# Fitting a helical minibinder to a bacterial PIN domain

How does a binder satisfy acidic side chains that prefer water while covering the aromatic rings beside them? That is the problem posed by this site on a bacterial PIN domain-containing protein. Every structure and outcome here is a model's prediction, and none is an experimental measurement.

Target sequence: MKYFLDTHALLWYLFDSENLSRTAKEIINNEFCYYSKVSLWEIAIKQARNLLQYKNSIQDIIDACREEEFAELLVSGQSLELIKNLPDIHSDPFDRLLITMAQENNLTIVTKDTKIPLYDVKTVW

Starting 70-residue binder: MSRPLRRLVRLLRRKARSAAGRSDLTREEQRDVFLPSMEEFAKLARAEGASGEEIREAIEAVLRALGLPV

Predicted starting complex, target first:
Amino acid sequence: MKYFLDTHALLWYLFDSENLSRTAKEIINNEFCYYSKVSLWEIAIKQARNLLQYKNSIQDIIDACREEEFAELLVSGQSLELIKNLPDIHSDPFDRLLITMAQENNLTIVTKDTKIPLYDVKTVW
Amino acid sequence: MSRPLRRLVRLLRRKARSAAGRSDLTREEQRDVFLPSMEEFAKLARAEGASGEEIREAIEAVLRALGLPV
Repeated sequence: MKYFLDTHALLWYLFDSENLSRTAKEIINNEFCYYSKVSLWEIAIKQARNLLQYKNSIQDIIDACREEEFAELLVSGQSLELIKNLPDIHSDPFDRLLITMAQENNLTIVTKDTKIPLYDVKTVW
Repeated sequence: MSRPLRRLVRLLRRKARSAAGRSDLTREEQRDVFLPSMEEFAKLARAEGASGEEIREAIEAVLRALGLPV
């Protein structure tokens, strides 16, 4: 089974945060995981607004993803088209795109979010 | 290296990233925060059969990668 990390799960794993659940940590330690530049974009925006404790450069985060053997999942045109019909349950544009990417690629999202599981997508925490 | 040892090195890297991310601390202070993680790594790596040289090399590689004092 292959997994897709949401932005918080990615950061919490890379920085060994206690906020990461034991189940999520075990999955990320033992299974094949993807990340997206969509999460890196969200991180950059939040860093510019001083909303994240992690002040690492985006390149440092990319390098950390490589060291952890996470694979980058690219945004496809199909994932973007799917957004247009995604139900209006979750308003966060970053999460909405991560959802359609997971749907297109049949991935399970590692997420603590309570609204993402309401979509036709598998989640774990 | 063995799978258990690779997992220990990955954990060591995550703890180093956490320590090096403390922008309120000097590099020396960041290394001091990281010290218990290095000690625990050494203990567990020995239990997995790593030599003292292998342990030192792994620790030093992690410190250099994060810009922490060796």

The binder begins with R7, R10, R14, K15 and R17 of helix 1 against the target. Each round makes replacements in the incumbent, the best design so far.

## Round 1

Q: Compare the R7Y, R13Y, R17W variant with the incumbent: which is predicted to bind more tightly?

A: The incumbent. Its R7 hydrogen-bonds to target N30, R13 grazes target E67, and R17 forms salt bridges with target E67 and E68. The aromatic variant cannot be placed reliably. Lost positive charge may be responsible, but no single replacement can be blamed.

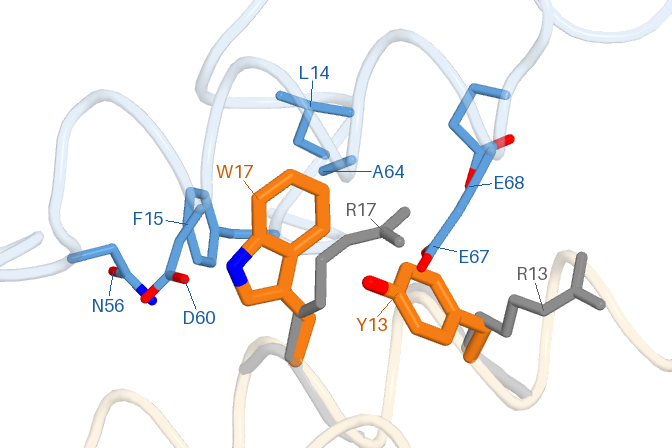
R17W and R13Y are overlaid on the earlier pose near target F15, E67 and E68, with old side chains gray, new ones orange and target residues blue. Each close-up shows one of several predicted models, with close polar atoms joined by dashes; some don't hold up in repeat predictions, and the text doesn't count them.

## Round 2

Q: Can you tell me whether the R10F, R14V, S18I variant should bind less or more avidly than the incumbent?

A: Far less avidly, the model predicts. Binder R10 and R14 each hydrogen-bond to target Y13 and pair with target E68, while S18 brushes target F15. Nonpolar side chains cannot supply those polar bonds, which may explain why no dependable pose emerges.

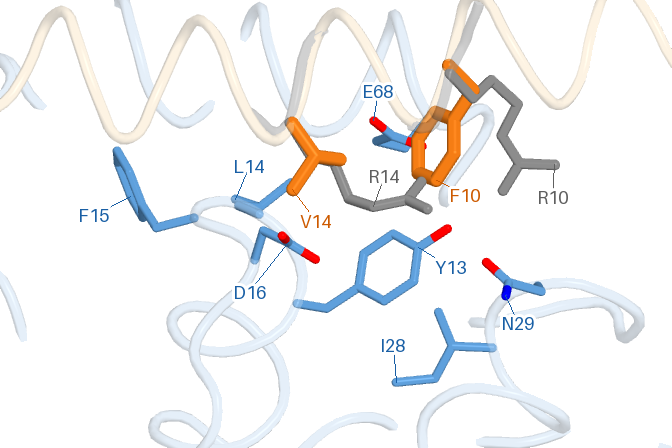
R14V and R10F are overlaid on the earlier pose beside target Y13, L14 and E68.

## Round 3

Q: Would R17H disrupt binding to the target?

A: Yes, predicted binding suffers severely. Besides its salt bridges, binder R17 hydrogen-bonds to the target's L14 backbone and rests against target L14, F15, A64 and E68. Histidine, shorter and mostly neutral, probably cannot do the same, and its placement is uncertain.

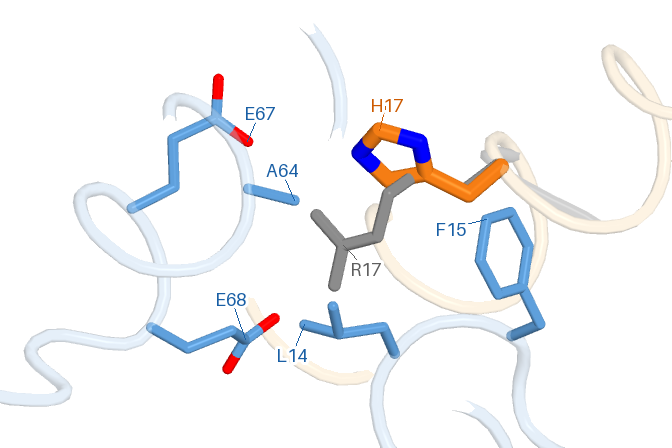
R17H is overlaid on the earlier pose among target L14, F15, E67 and E68.

## Round 4

Q: How would R17V change the interaction with the target?

A: It is expected to weaken it greatly. Valine has neither arginine's reach toward the target's L14 backbone nor a charge for the glutamates, and the model settles on no clear arrangement.

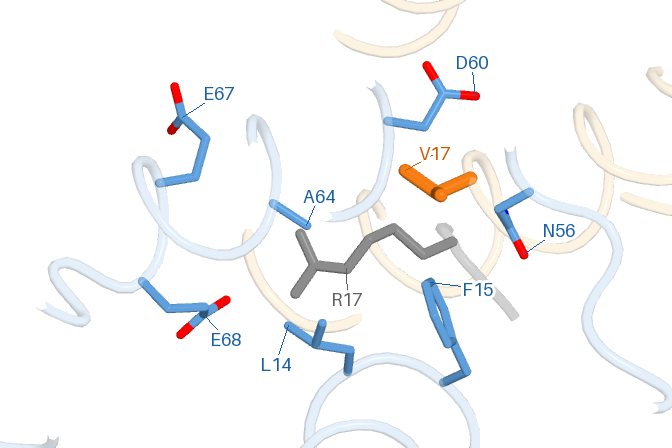
R17V is shown with target L14, F15, E67 and E68.

## Round 5

Q: Which binds more tightly in the model, the R7L, R14G, K15R variant or the incumbent?

A: The incumbent, by far. The variant, whose pose is unresolved, gives up side chains that bond to target N30, Y13 and E68, and glycine may also loosen helix 1. K15R preserves the charge that pairs with target D16, but its own effect cannot be separated.

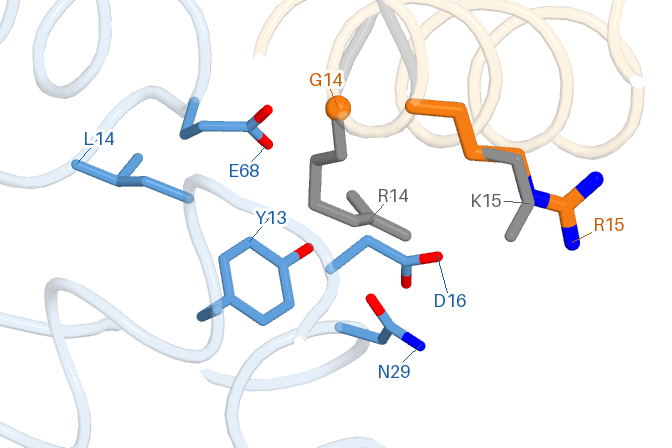
R14G and K15R are overlaid on the earlier pose near target Y13, D16 and E68.

## Round 6

Q: May I ask whether the R10N variant binds less or more avidly than the incumbent?

A: Far more avidly, by prediction, and it becomes the incumbent. Binder R10 bonds to target Y13 and E68, whereas N10 hydrogen-bonds to the target's E67 backbone and nestles against E68. Binder R13 also gains packing and a salt bridge with target E67. Perhaps the small, neutral amide relieves crowding among the arginines.

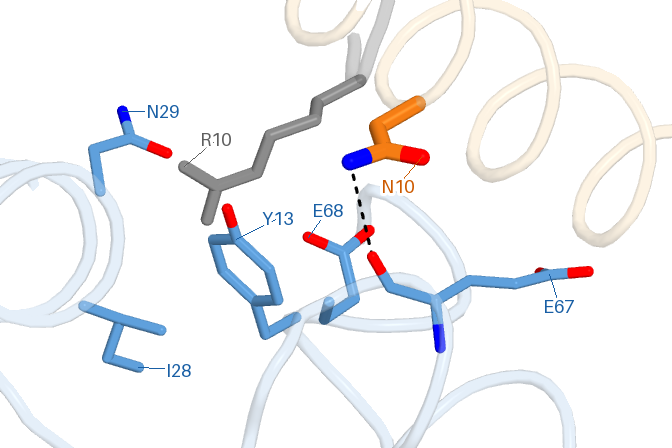
R10N is shown with target Y13, E67 and E68.

## Round 7

Q: Would R3V disrupt binding?

A: Yes, computed binding falls sharply. Binder R3, early in helix 1, only skims target E69, yet with valine the complex has no trustworthy pose. The contacts do not explain so large a loss.

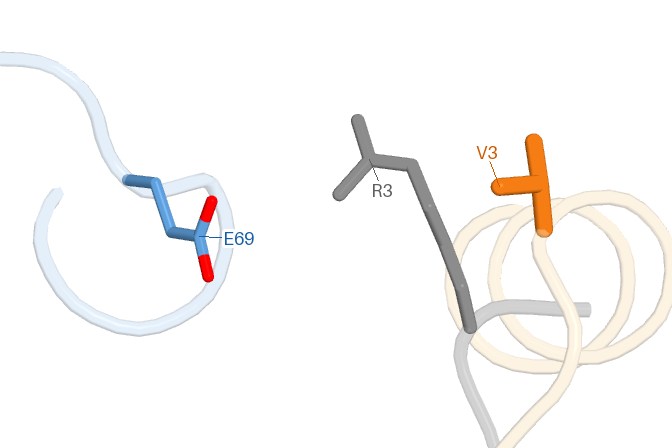
R3V is shown with target E69.

## Round 8

Q: How would R7S, L11Q and K43R together change the interaction?

A: They would weaken it, the model says. Binder R7 now only grazes target N29 and N30. Neither L11, nor K43 on helix 2, nor any of the new residues holds a lasting contact. Binder N10 loses its packing against target E68, suggesting an indirect effect.

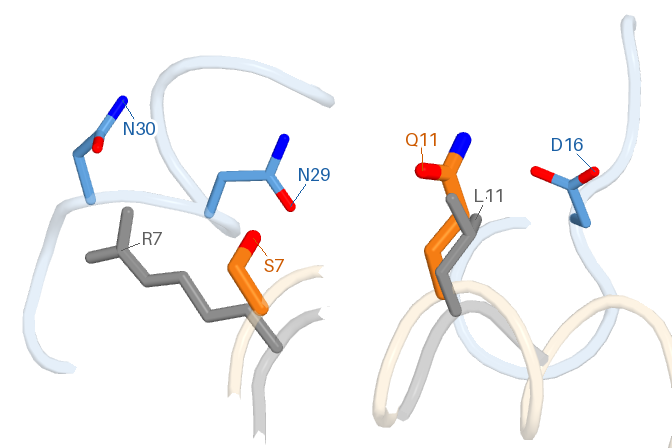
R7S and L11Q are shown with target D16, N29 and N30.

## Round 9

Q: Set the R14I variant beside the incumbent: which is expected to bind more tightly?

A: The incumbent, by a wide margin. Binder R14 lies against target Y13, L14 and E68, hydrogen-bonding to the tyrosine and pairing with the glutamate. Isoleucine yields no convincing pose, so hydrophobic bulk seems a poor substitute here.

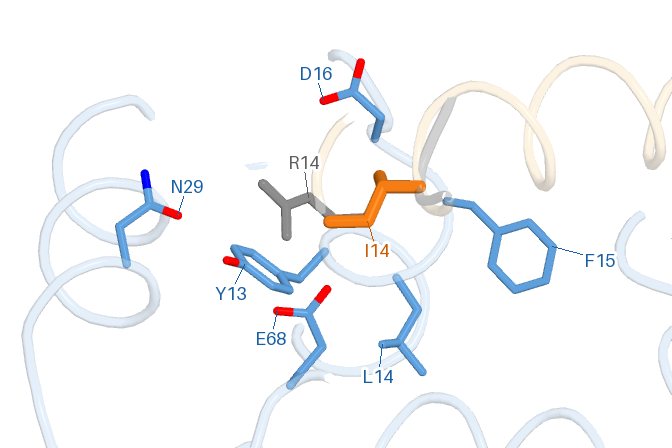
R14I is overlaid on the earlier pose beside target Y13, L14 and E68.

## Round 10

Q: Would you say the L11Y, R13K, R17W variant binds less or more avidly than the incumbent?

A: Far less avidly, as modelled. Binder L11 has no steady partner, but R13 and R17 both pair with target E67. Lysine keeps the charge in a different shape, and tryptophan discards it. The resulting pose is uncertain, as is each replacement's share of the loss.

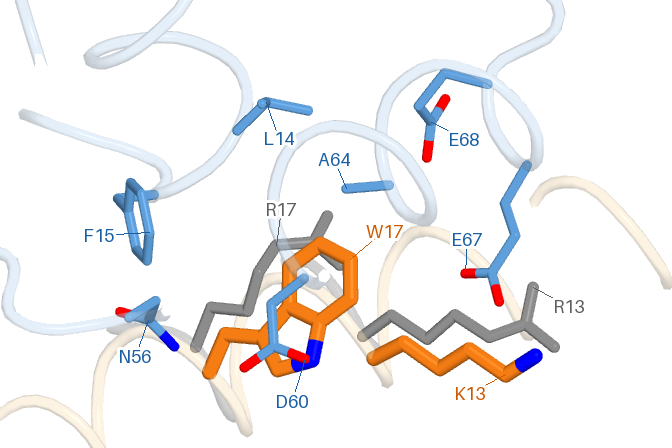
R17W and R13K are shown with target F15, A64, E67 and E68.

## Round 11

Q: Would R17I disrupt binding to the target?

A: Yes, the prediction is much weaker binding. R17's backbone bond and salt bridges disappear, the binder shifts, and I17 merely brushes target N56 and D60. Binder R7 now leans on target N29, and L11 and R14 on target F15, but this apparently cannot compensate, especially as binder N10 and R13 lose contacts too.

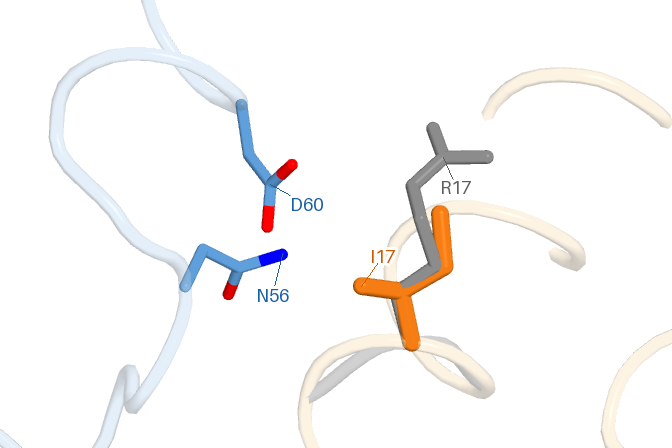
R17I is shown near target N56 and D60, with the old binder overlaid on the new pose.

## Round 12

Q: What would R17Y do to the interaction?

A: It is predicted to weaken it greatly. Again the binder moves, leaving Y17 scarcely touching target N56 and D60. Binder R7 picks up bonds to target Y13 and E68, while N10 and R13 lose contacts at target E67. Arginine at position 17 appears to keep the helix in register.

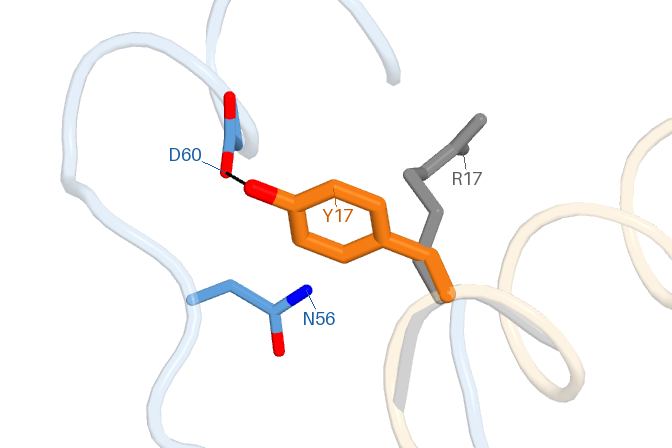
R17Y is shown near target N56 and D60, with the old binder overlaid on the new pose.

## Round 13

Q: Compare the G21I variant with the incumbent: which has the tighter predicted binding?

A: The G21I variant, by far, and it takes over as incumbent. Binder G21 makes no lasting contact, whereas I21 reaches from helix 1 to pack against target F15, Q53 and Y54. The branched hydrocarbon probably buries aromatic surface that glycine leaves exposed, and may also steady the helix.

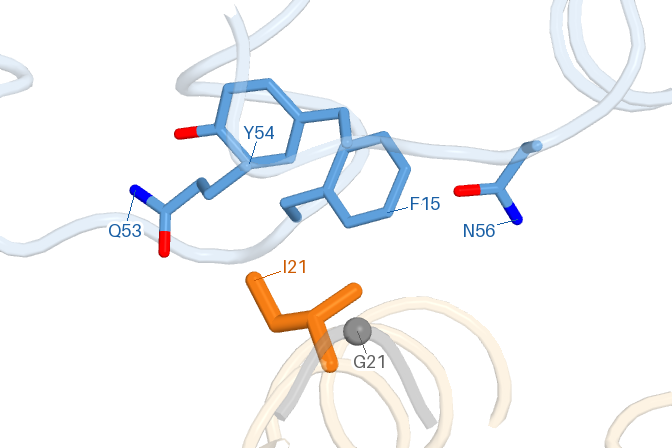
G21I is shown with target F15, Q53 and Y54.

## Round 14

Q: May I ask whether the R13Y variant binds less or more avidly than the incumbent?

A: Far less avidly, according to the model. Binder R13 rests on target E67 and forms a salt bridge with it. A neutral ring cannot replace that pairing, a likely reason the variant lacks a well-defined pose.

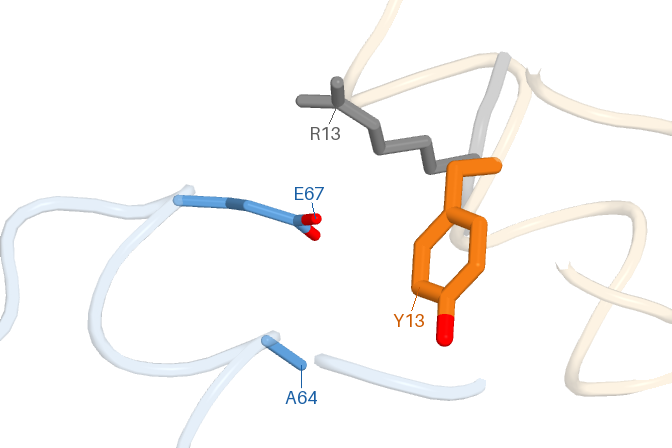
R13Y is overlaid on the earlier pose beside target A64 and E67.

## Round 15

Q: Would R7K, A65K and L66N together disrupt binding?

A: No, they enhance predicted binding, and all pass into the incumbent. Binder R7 here hydrogen-bonds to the target's N29 backbone, while K7 only skims N29 and N30. On helix 3, K65 forms salt bridges with target D60 and D63, where alanine has no partner. Binder position 66 stays out of steady contact. The new bridges are a plausible cause, though A65K is not tested alone.

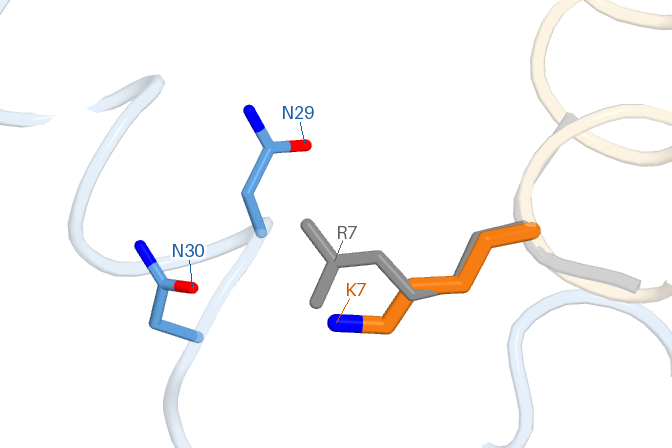
R7K is shown with target N29 and N30.

## Round 16

Q: How would K7Q change the interaction?

A: It likely wouldn't: predicted binding is about the same, and the incumbent keeps K7. Lysine grazes target N29 and N30, and glutamine just N29, so there seems little contact to lose.

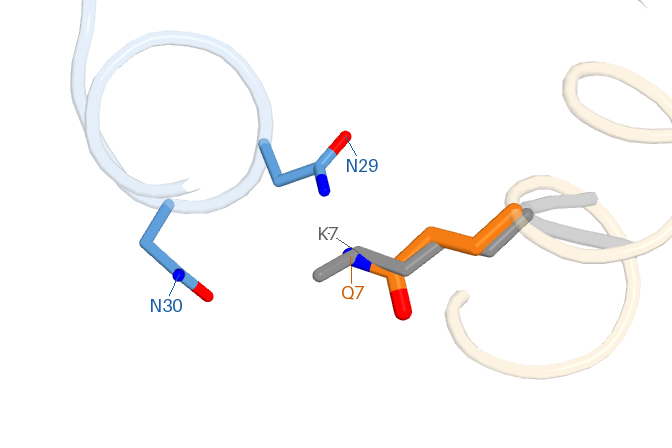
K7Q is shown with target N29 and N30.

## Round 17

Q: Between the R13I variant and the incumbent, which is computed to bind more tightly?

A: The incumbent, by a long way. Binder R13's salt bridge with target E67 gives way to a glancing touch. Elsewhere, binder K15 loses its packing on target D16, S18 its hydrogen bond to the target's F15 backbone, and K65 its bridge to target D60, suggesting a wider loosening.

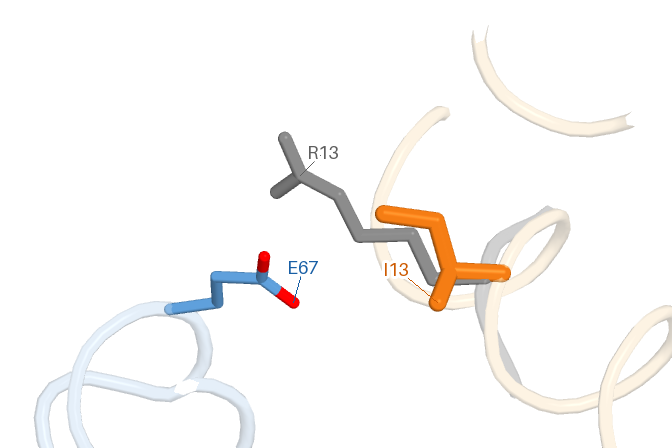
R13I is shown with target E67.

## What this target wants

The best design overall comes from round 15 and carries R7K, R10N, G21I, A65K and L66N. It is predicted to bind far better than the start, with a confidently modelled interface.

Final sequence: MSRPLRKLVNLLRRKARSAAIRSDLTREEQRDVFLPSMEEFAKLARAEGASGEEIREAIEAVLRKNGLPV

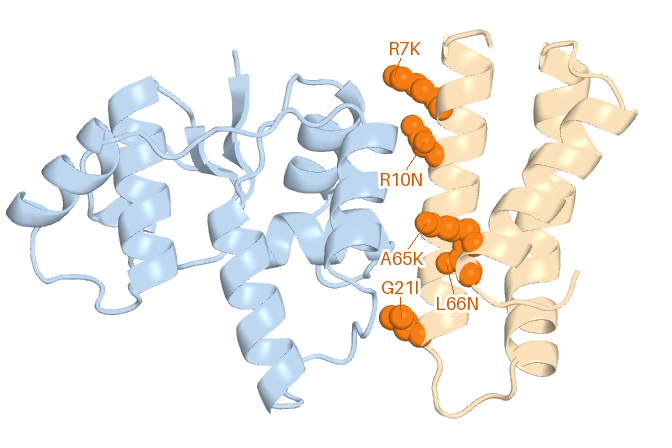
The final complex has the target in pale blue and the binder in pale orange, with side chains that differ from the start as orange spheres.

The predictions favor arginines at binder positions 13, 14 and 17, which pair with target E67 and E68 and, at 14 and 17, hydrogen-bond to target Y13 and the L14 backbone. They prefer a small amide to another arginine at position 10, and hydrophobic isoleucine at 21 against target F15 and Y54. Binder K15 meets target D16, S18 bonds to the target's F15 backbone, and K65 probably helps through target D60 and D63. Position 7 accepts lysine or glutamine about equally.

The predictions argue against trading the central arginines for aromatic or branched hydrophobic residues, and against valine in place of binder R3, for reasons the contacts leave open.